Client: The target is acyl carrier protein from Trypanosomatidae: GSHMNDVLTRVLEVVKNFEKVDASKVTPESHFVKDLGLNALDVVEVVFAIEQEFILDIPDHDAEKIQSIPDAVEYIAQNPMAK
The starting antibody Fv, numbered sequentially along each chain, is: VH: QVQLPESGPRLVKPSETLSLTCSVSGESITRRNTRWTWIRQHPGKGLEWIGNIYYDGSTNYSPSLKTRLTISIDTSKNQFYLRLNSATAADTAVYYCARARGFLFRGGTNYYTDGVWGQGTTVTVSS VL: DIVMTQSPLSLPVTPGEPASISCRSSQSLVNSRGFINVDWYLQKPGQSPQLLIYLVKTRASGVPDRFSGSGSGTYFTLKISRVEAEDVGVYYCMQDRGGRLTFGQGTKVEIK

The two are predicted to dock like this:
């Protein structure tokens, strides 16, 4: 698939595999809090898991803006360091 | 949990208007970034796209049907409709409604199909 | 309009063996946002189409992992790693680059 499809698929799998997430509820538009029921600490942990998948060190000011699957995909896709 | 039952007359006479309803349950038909679609399947044949109506009321139609086709929405009833004027035997088919969801990305909506289809309703156009 | 051409149109299979279906588009399916919207559906006899794969390679909820999708640009493949008797039916690819959907002609999969 395209680079964007690849990024999306990998983000979806990371989020589906997160301990507190019901994998069946994860969609390409999922908001971490509103749709998946995660609390603020959970969101920090999910974003950290995404960092590990793409071998990134996301600065705090960028990380706090990542609240949904599309937010993560957009950040990863524009980051040249993402593996 | 979202369901899209189709309903309407099973028999339509030639030259009359084929009219179908898709009733949406489990979510609001005006949910942002949602697209509602009609698809049909002629006997023994493959799938054919008819047209869409988006949550904002905008539409796009199959070129082959455009001159006869109206798709509309009634938000108070949580339903969307297919009207196909001047029906002929060639319009005999199973008609499905389906949903696409969207997510915001780079200033716009990227739509994708999430697998929610109605069970289909058979319409026969015959004298 | 974008034409989707499936191959093969008929696919006899032996349970337990792999199967592959391809779909070729008449033009690139990469949209303005960089995504490709290609789906694969299975229509079992007497049923409505069921989504298997969307966005080229994402499995729909509840779809077994023996189904996988791949492809780029104009050429897309659905693979079944080990065919089961319940997998018989007609498979369709579908593109949705800009909201004007087109389907492949269908591939009838049946036990030989």
């Amino acid at each position: 698939g395209s680079h964007m499809n690849d990024v999306l698929t990998r983000v979806l799998e990371v989020v589906k595999n997160f301990e507190k997430v019901d994998a069946s509820k994860v969609t390409p538009e999922s908001h971490f809090v509103k749709d998946l029921g995660l609390n603020a600490l959970d969101v920090v942990e999910v974003v950290f898991a995404i960092e590990q998948e793409f071998i990134l060190d996301i600065p705090d000011h960028d990380a706090e803006k990542i609240q949904s699957i599309p937010d993560a995909v957009e950040y990863i896709a524009q980051n040249p360091m993402a593996k | 949990q979202v369901q899209l039952p189709e309903s309407g007359p099973r028999l339509v006479k030639p030259s009359e208007t084929l009219s179908l309803t898709c009733s949406v349950s489990g979510e609001s038909i005006t949910r942002r970034n949602t697209r509602w679609t009609w698809i049909r399947q002629h006997p023994g044949k493959g799938l054919e796209w008819i047209g869409n109506i988006y949550y904002d009321g905008s539409t796009n139609y199959s070129p082959s049907l455009k001159t006869r086709l109206t798709i509309s929405i009634d938000t108070s009833k949580n339903q969307f409709y297919l009207r196909l004027n001047s029906a002929t035997a060639a319009d005999t088919a199973v008609y499905y409604c389906a949903r696409a969801r969207g997510f915001l990305f780079r200033g716009g909506t990227n739509y994708y199909t999430d697998g929610v289809w109605g069970q289909g309703t058979t319409v026969t156009v015959s004298s | 309009d974008i034409v989707m051409t499936q191959s093969p149109l008929s696919l006899p299979v032996t349970p337990g063996e792999p199967a592959s279906i391809s779909c070729r588009s008449s033009q690139s399916l990469v949209n303005s946002r960089g995504f490709i919207n290609v789906d694969w559906y299975l229509q079992k006899p007497g049923q409505s189409p069921q989504l298997l794969i969307y966005l080229v390679k994402t499995r729909a909820s509840g779809v077994p992992d023996r189904f996988s999708g791949s492809g780029s640009g104009t050429y897309f493949t659905l693979k079944i790693s080990r065919v089961e008797a319940e997998d018989v039916g007609v498979y369709y690819c579908m593109q949705d680059r800009g909201g004007r959907l087109t389907f492949g002609q269908g591939t009838k999969v049946e036990i030989k």

Consultant: All structures and effects discussed here are model predictions, untested by experiment.

Client: What does H:L104I do, in heavy-chain loop CDR-H3?

Consultant: Predicted binding is much weaker. H:L104 only grazes the target's P70, yet the mutant has no reliable bound pose. Isoleucine branches closer to the backbone and may disturb the loop; so small a contact explains little.

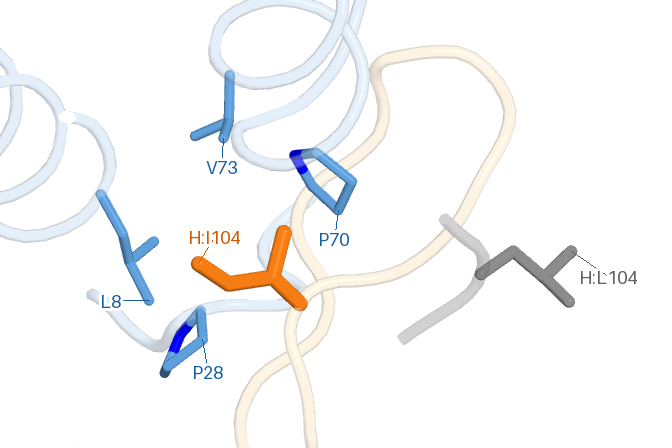
H:L104I overlaid on the baseline pose, with the old side chain gray, the new one orange and target residues L8, P28, P70 and V73 blue. In every panel, a dashed line is a polar contact in that particular model; some don't hold up in repeat predictions, and the text doesn't count them.

Client: And H:N110E, in the same loop?

Consultant: It is predicted to impair binding severely, leaving no convincing pose. H:N110 has no lasting contact with the target, so the contacts offer no explanation.

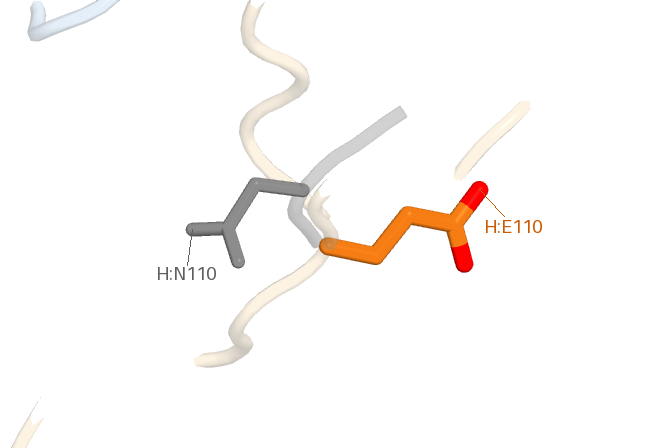
H:N110E, with no target residue near enough to show.

Client: What about H:L104I/L:K57L, which adds a light-chain mutation in CDR-L2?

Consultant: Predicted binding is far weaker, and the placement is uncertain. L:K57 forms a salt bridge with target D6 and rests against T9. Leucine cannot pair with that acid, but H:L104I is damaging alone, so the lysine's share is unknown.

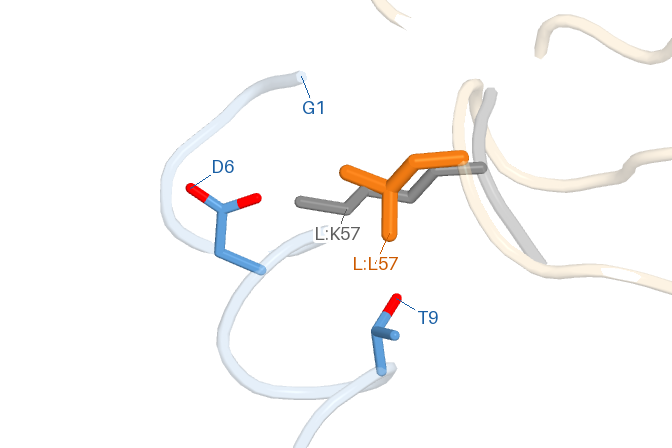
L:K57L overlaid on the baseline pose, near target G1, D6 and T9.

Client: How does H:R106D/L:I36L fare?

Consultant: Predicted binding is about the same, so the baseline stays. H:R106 brushes target M4, E74 and A77, whereas the aspartate hydrogen-bonds to E74 through a backbone contact. In CDR-L1, leucine keeps the isoleucine's packing on S2 and backbone hydrogen bond to N5. H:F103 also reaches L8 and L:T58 bonds to T9, without net benefit.

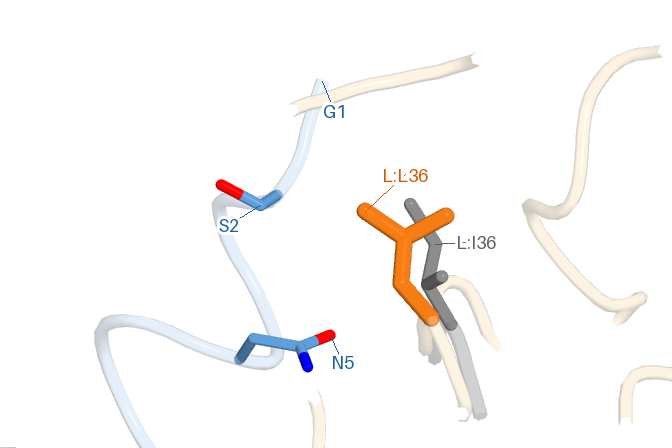
L:I36L beside target G1, S2 and N5.

Client: And H:R101N/H:F103V, both in CDR-H3?

Consultant: The pair is predicted to impair binding greatly, with no dependable pose. H:R101 forms a salt bridge with target E29, while H:F103 covers P28, E29 and P70. Losing the charge, the broad ring or both could be responsible.

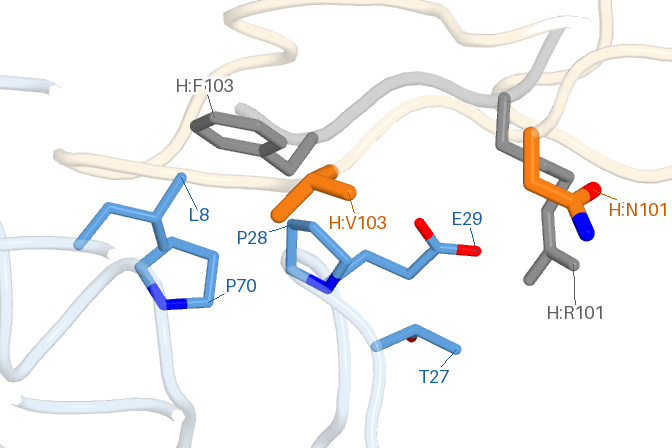
H:R101N/H:F103V overlaid on the baseline pose, near target L8, P28, E29 and P70.

Client: What happens with H:Y112I, further along that loop?

Consultant: Predicted binding is much weaker, and no clear pose emerges. The tyrosine lies against target P28. Aromatic rings stack well on proline, and a branched aliphatic side chain probably cannot replace that flat face.

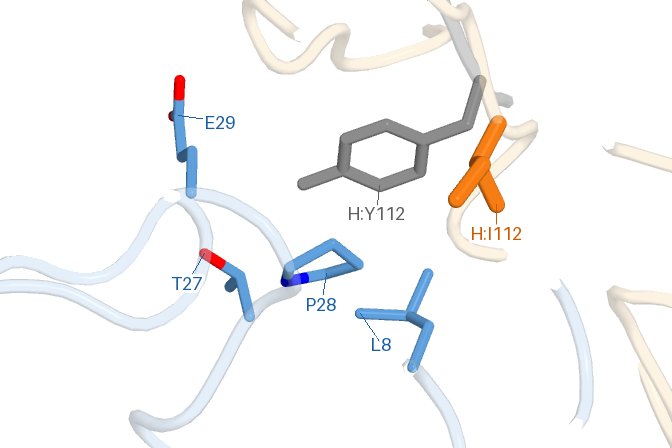
H:Y112I near target L8, T27, P28 and E29.

Client: And L:F35S, in CDR-L1?

Consultant: This is predicted to impair binding heavily. The phenylalanine sits against target M4 and L8, and the mutant has no trustworthy pose. Small, polar serine likely leaves that hydrophobic helix surface uncovered.

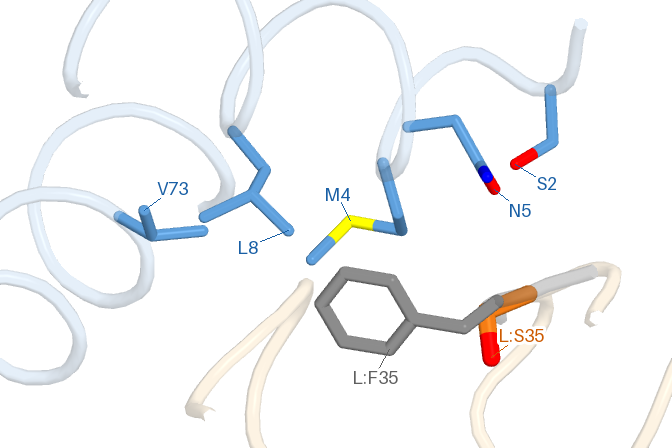
L:F35S overlaid on the baseline pose, near target M4, N5, L8 and V73.

Client: What about H:L104I/H:R106F?

Consultant: Predicted binding is stronger, and this becomes the baseline. Where arginine made glancing contacts, H:F106 lies against target E74 and Q78, with a backbone hydrogen bond to E74. H:I104 skims P70 and E74, and H:F103 gains L8. Since H:L104I alone is harmful, H:R106F appears to make the difference in this pairing. The aspartate mutant has the hydrogen bond too, so the ring's packing along the helix is the likelier advantage.

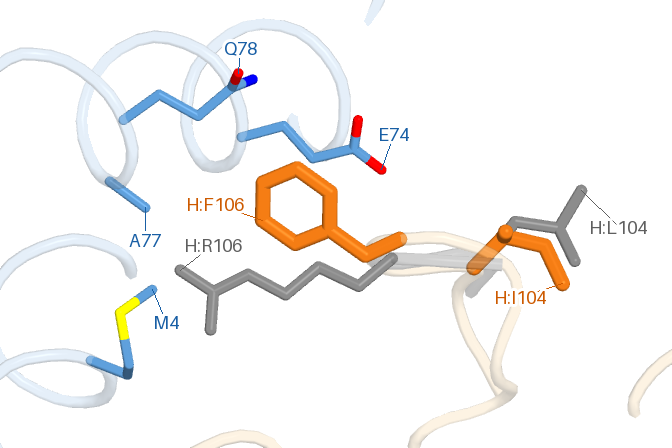
H:L104I/H:R106F with target M4, E74, A77 and Q78.

Client: How about H:G108K/H:N110E, also in CDR-H3?

Consultant: Together they are predicted to improve binding, and both enter the baseline. Neither position holds a steady target contact before or after. The opposite charges might stabilize the loop, but that is speculation. H:N110E is harmful alone in the starting antibody, so its effect seems to depend on its neighbors.

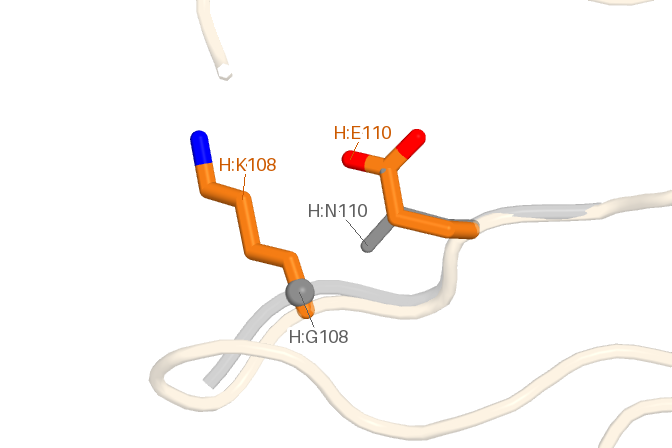
H:G108K/H:N110E, with no target residue within drawing range.

Client: And H:I104V/L:T58R?

Consultant: Predicted binding is far weaker, with no credible pose. In the baseline, H:I104 lightly touches target P70 and E74, and L:T58 in CDR-L2 hydrogen-bonds to T9. A long arginine may not fit there, or valine may alter CDR-H3; the two cannot be separated.

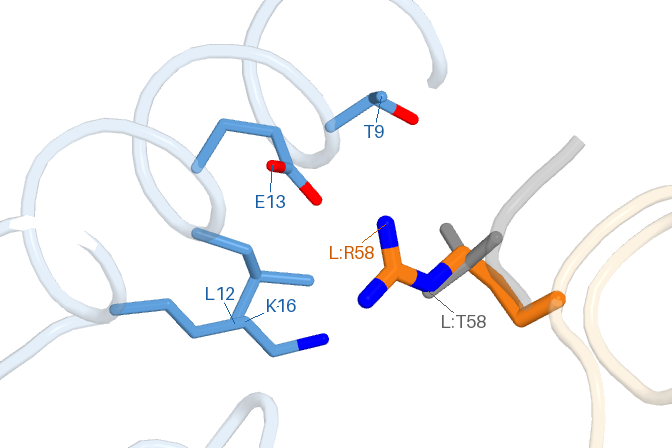
L:T58R near target T9, L12, E13 and K16.

Client: What does H:T113N do, in CDR-H3?

Consultant: It is predicted to improve binding and is carried into the baseline. Neither threonine nor asparagine keeps contact with the target, so any benefit is presumably indirect, perhaps through the positioning of adjacent H:Y112.

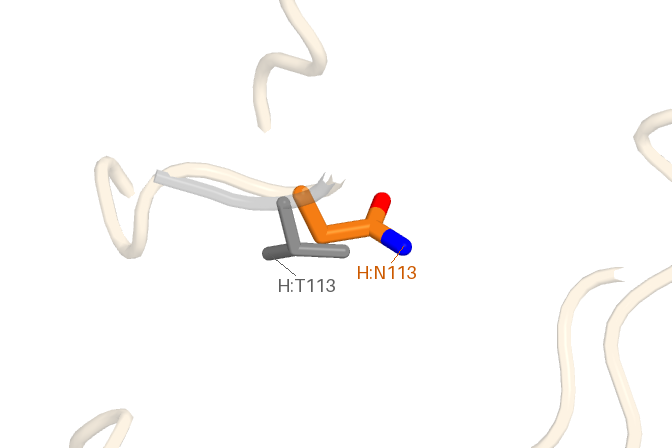
H:T113N, with no target residue close enough to appear.

Client: And H:R101L/L:Y54L, which includes a framework position?

Consultant: Predicted binding is weaker. H:L101 hardly reaches target E29, where arginine made a salt bridge, and L:L54 gives up the tyrosine's contact with P28. H:F103 also loses L8, H:F105 loses A77 and H:Y112 loses its packing against E29. H:R31 in CDR-H1 picks up a salt bridge to E29, apparently too little to compensate. Either mutation could be at fault.

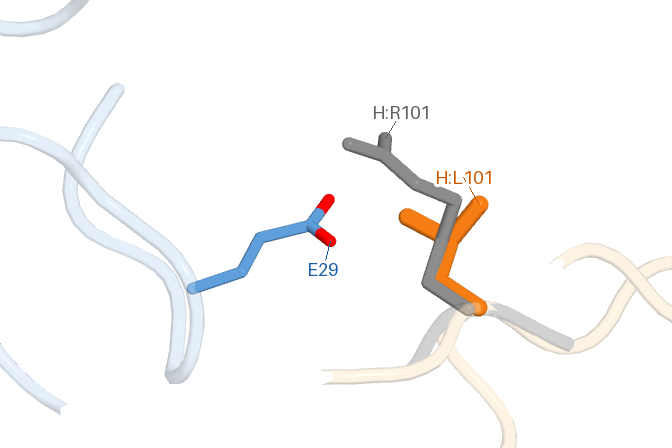
H:R101L beside target E29.

Client: What about L:L55F, in CDR-L2?

Consultant: Predicted binding is essentially unchanged, and the leucine stays. The backbone hydrogen bond to target N5 persists and the ring reaches L8, but H:F103 loses L8 and H:F105 loses A77. The added bulk seems merely to trade contacts.

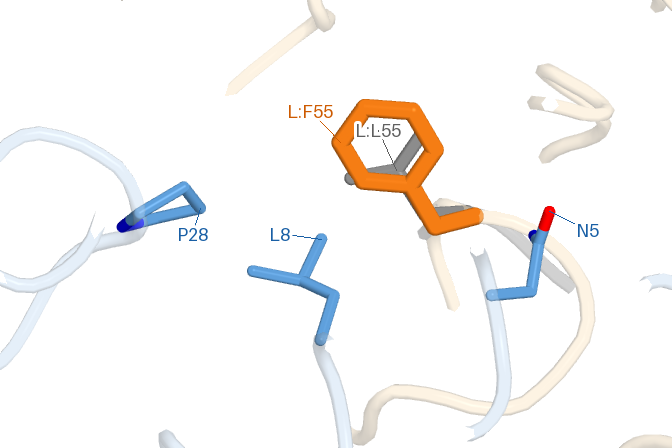
L:L55F near target N5, L8 and P28.

Client: How does H:Y112K do?

Consultant: It is predicted to impair binding sharply, leaving the pose unresolved. In this baseline the tyrosine lies against target P28 and E29 and hydrogen-bonds to E29. Lysine could in principle pair with that acid but, like isoleucine, lacks the ring this spot seems to need.

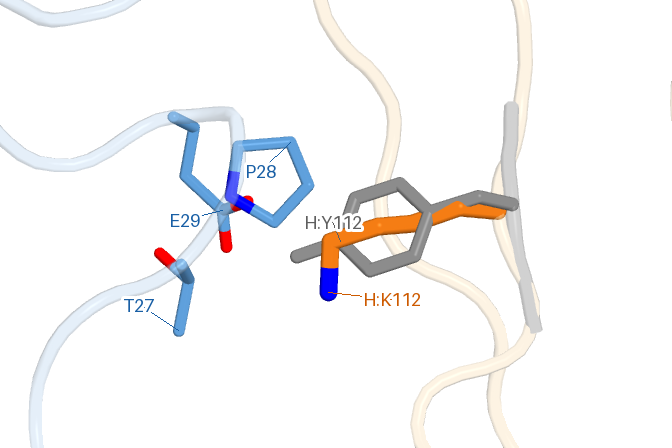
H:Y112K overlaid on the baseline pose, near target T27, P28 and E29.

Client: And H:Y112F/L:F35Y?

Consultant: Predicted binding is weaker. H:F112 keeps target P28 but loses both the packing and the hydrogen bond with E29, which H:R31 now engages. L:Y35 still covers M4 and L8. The missing hydroxyl on H:112 is a plausible cause, though the new one beside a hydrophobic patch could also cost something.

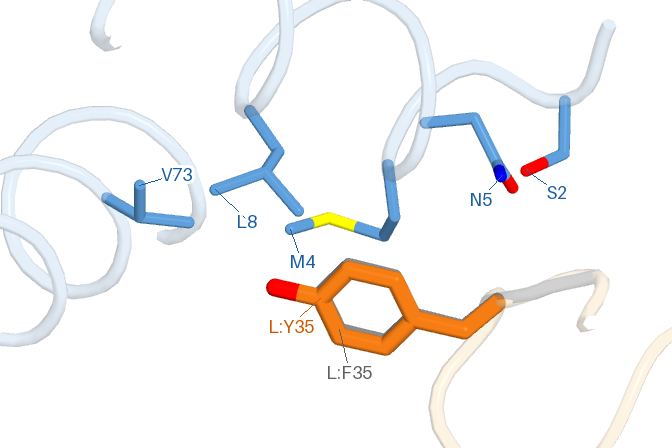
L:F35Y near target M4, N5, L8 and V73.

Client: What happens with H:F105W, in CDR-H3?

Consultant: Predicted binding is much weaker. Phenylalanine fits against target M4, V73, E74 and A77, while tryptophan retains only M4 and V73. H:F103 loses L8 and H:Y112 lets go of E29, although H:R31 gains a salt bridge there. The larger ring probably fits poorly between the helices and shifts the loop.

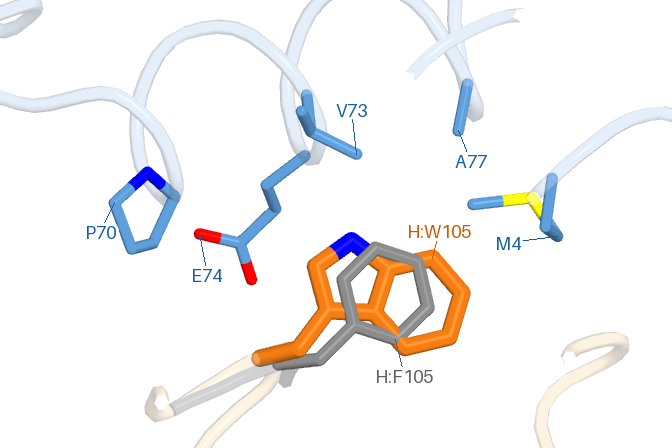
H:F105W among target M4, P70, V73, E74 and A77.

Client: And H:I104D/H:Y112F?

Consultant: This pair is predicted to impair binding. H:D104 grazes target P70 and E74 as isoleucine does, but brings a negative charge near E74. H:F112 contacts T27 and P28 and loses E29, and H:R101 no longer packs against E29. Both mutants containing H:Y112F lose ground, which suggests the hydroxyl matters, though neither isolates it.

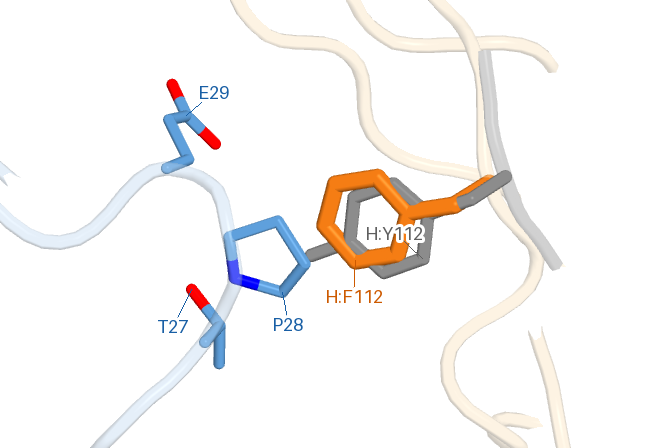
H:Y112F beside target T27, P28 and E29.

Client: What about L:R33N, in CDR-L1?

Consultant: Predicted binding holds roughly level, so the baseline is kept. Both side chains only brush target M4, and H:F105 loses A77 without evident cost. The charge at this peripheral position seems dispensable.

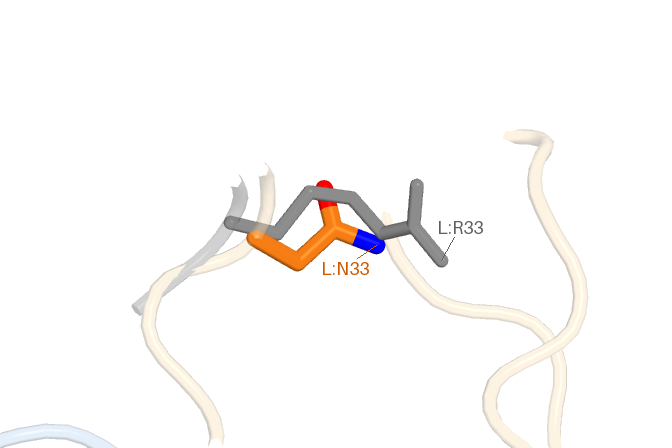
L:R33N, with no target residue near enough to draw.

Client: Which design comes out best overall?

Consultant: The one carrying H:L104I/H:R106F/H:G108K/H:N110E/H:T113N, all in CDR-H3. Its predicted binding is far stronger than the starting antibody's, and its interface is confidently modelled. Its sequence is: VH: QVQLPESGPRLVKPSETLSLTCSVSGESITRRNTRWTWIRQHPGKGLEWIGNIYYDGSTNYSPSLKTRLTISIDTSKNQFYLRLNSATAADTAVYYCARARGFIFFGKTEYYNDGVWGQGTTVTVSS VL: DIVMTQSPLSLPVTPGEPASISCRSSQSLVNSRGFINVDWYLQKPGQSPQLLIYLVKTRASGVPDRFSGSGSGTYFTLKISRVEAEDVGVYYCMQDRGGRLTFGQGTKVEIK

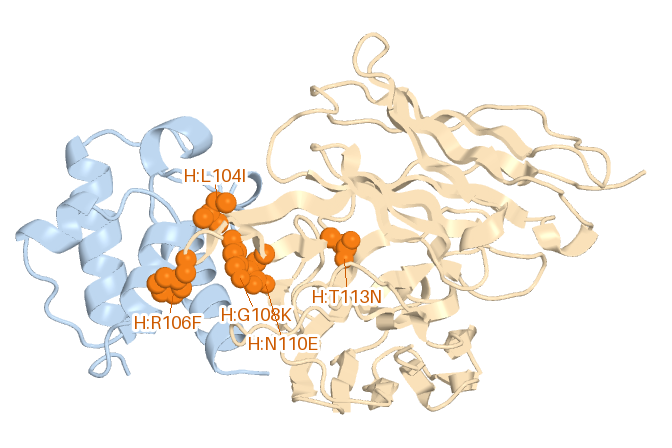
The final complex, with the target pale blue, the binder pale orange and side chains that differ from the start as orange spheres.

Client: What does this target want from a binder?

Consultant: The predictions favor aromatic rings across its helices and the P28 loop. That means phenylalanine at L:35 against target M4 and L8, at H:103 against L8, P28, E29 and P70, at H:105 against M4, V73, E74 and A77, and at H:106 along E74, A77 and Q78. Tyrosine suits H:112, offering a ring to P28 and a hydrogen bond to E29.

The favored design also keeps H:R101 paired with target E29, L:K57 with D6, L:Y54 against P28 and L:T58 bonded to T9, though these are only varied alongside other mutations. Backbone hydrogen bonds from L:G34, L:I36, L:L55 and L:G71 hold the target's N-terminal stretch.

The predictions argue against tryptophan at H:105, serine at L:35 and non-aromatic residues at H:112. They favor judging H:104, H:108 and H:110 together with their neighbors, and including H:N113, since CDR-H3 positions with little or no target contact can still shift predicted binding.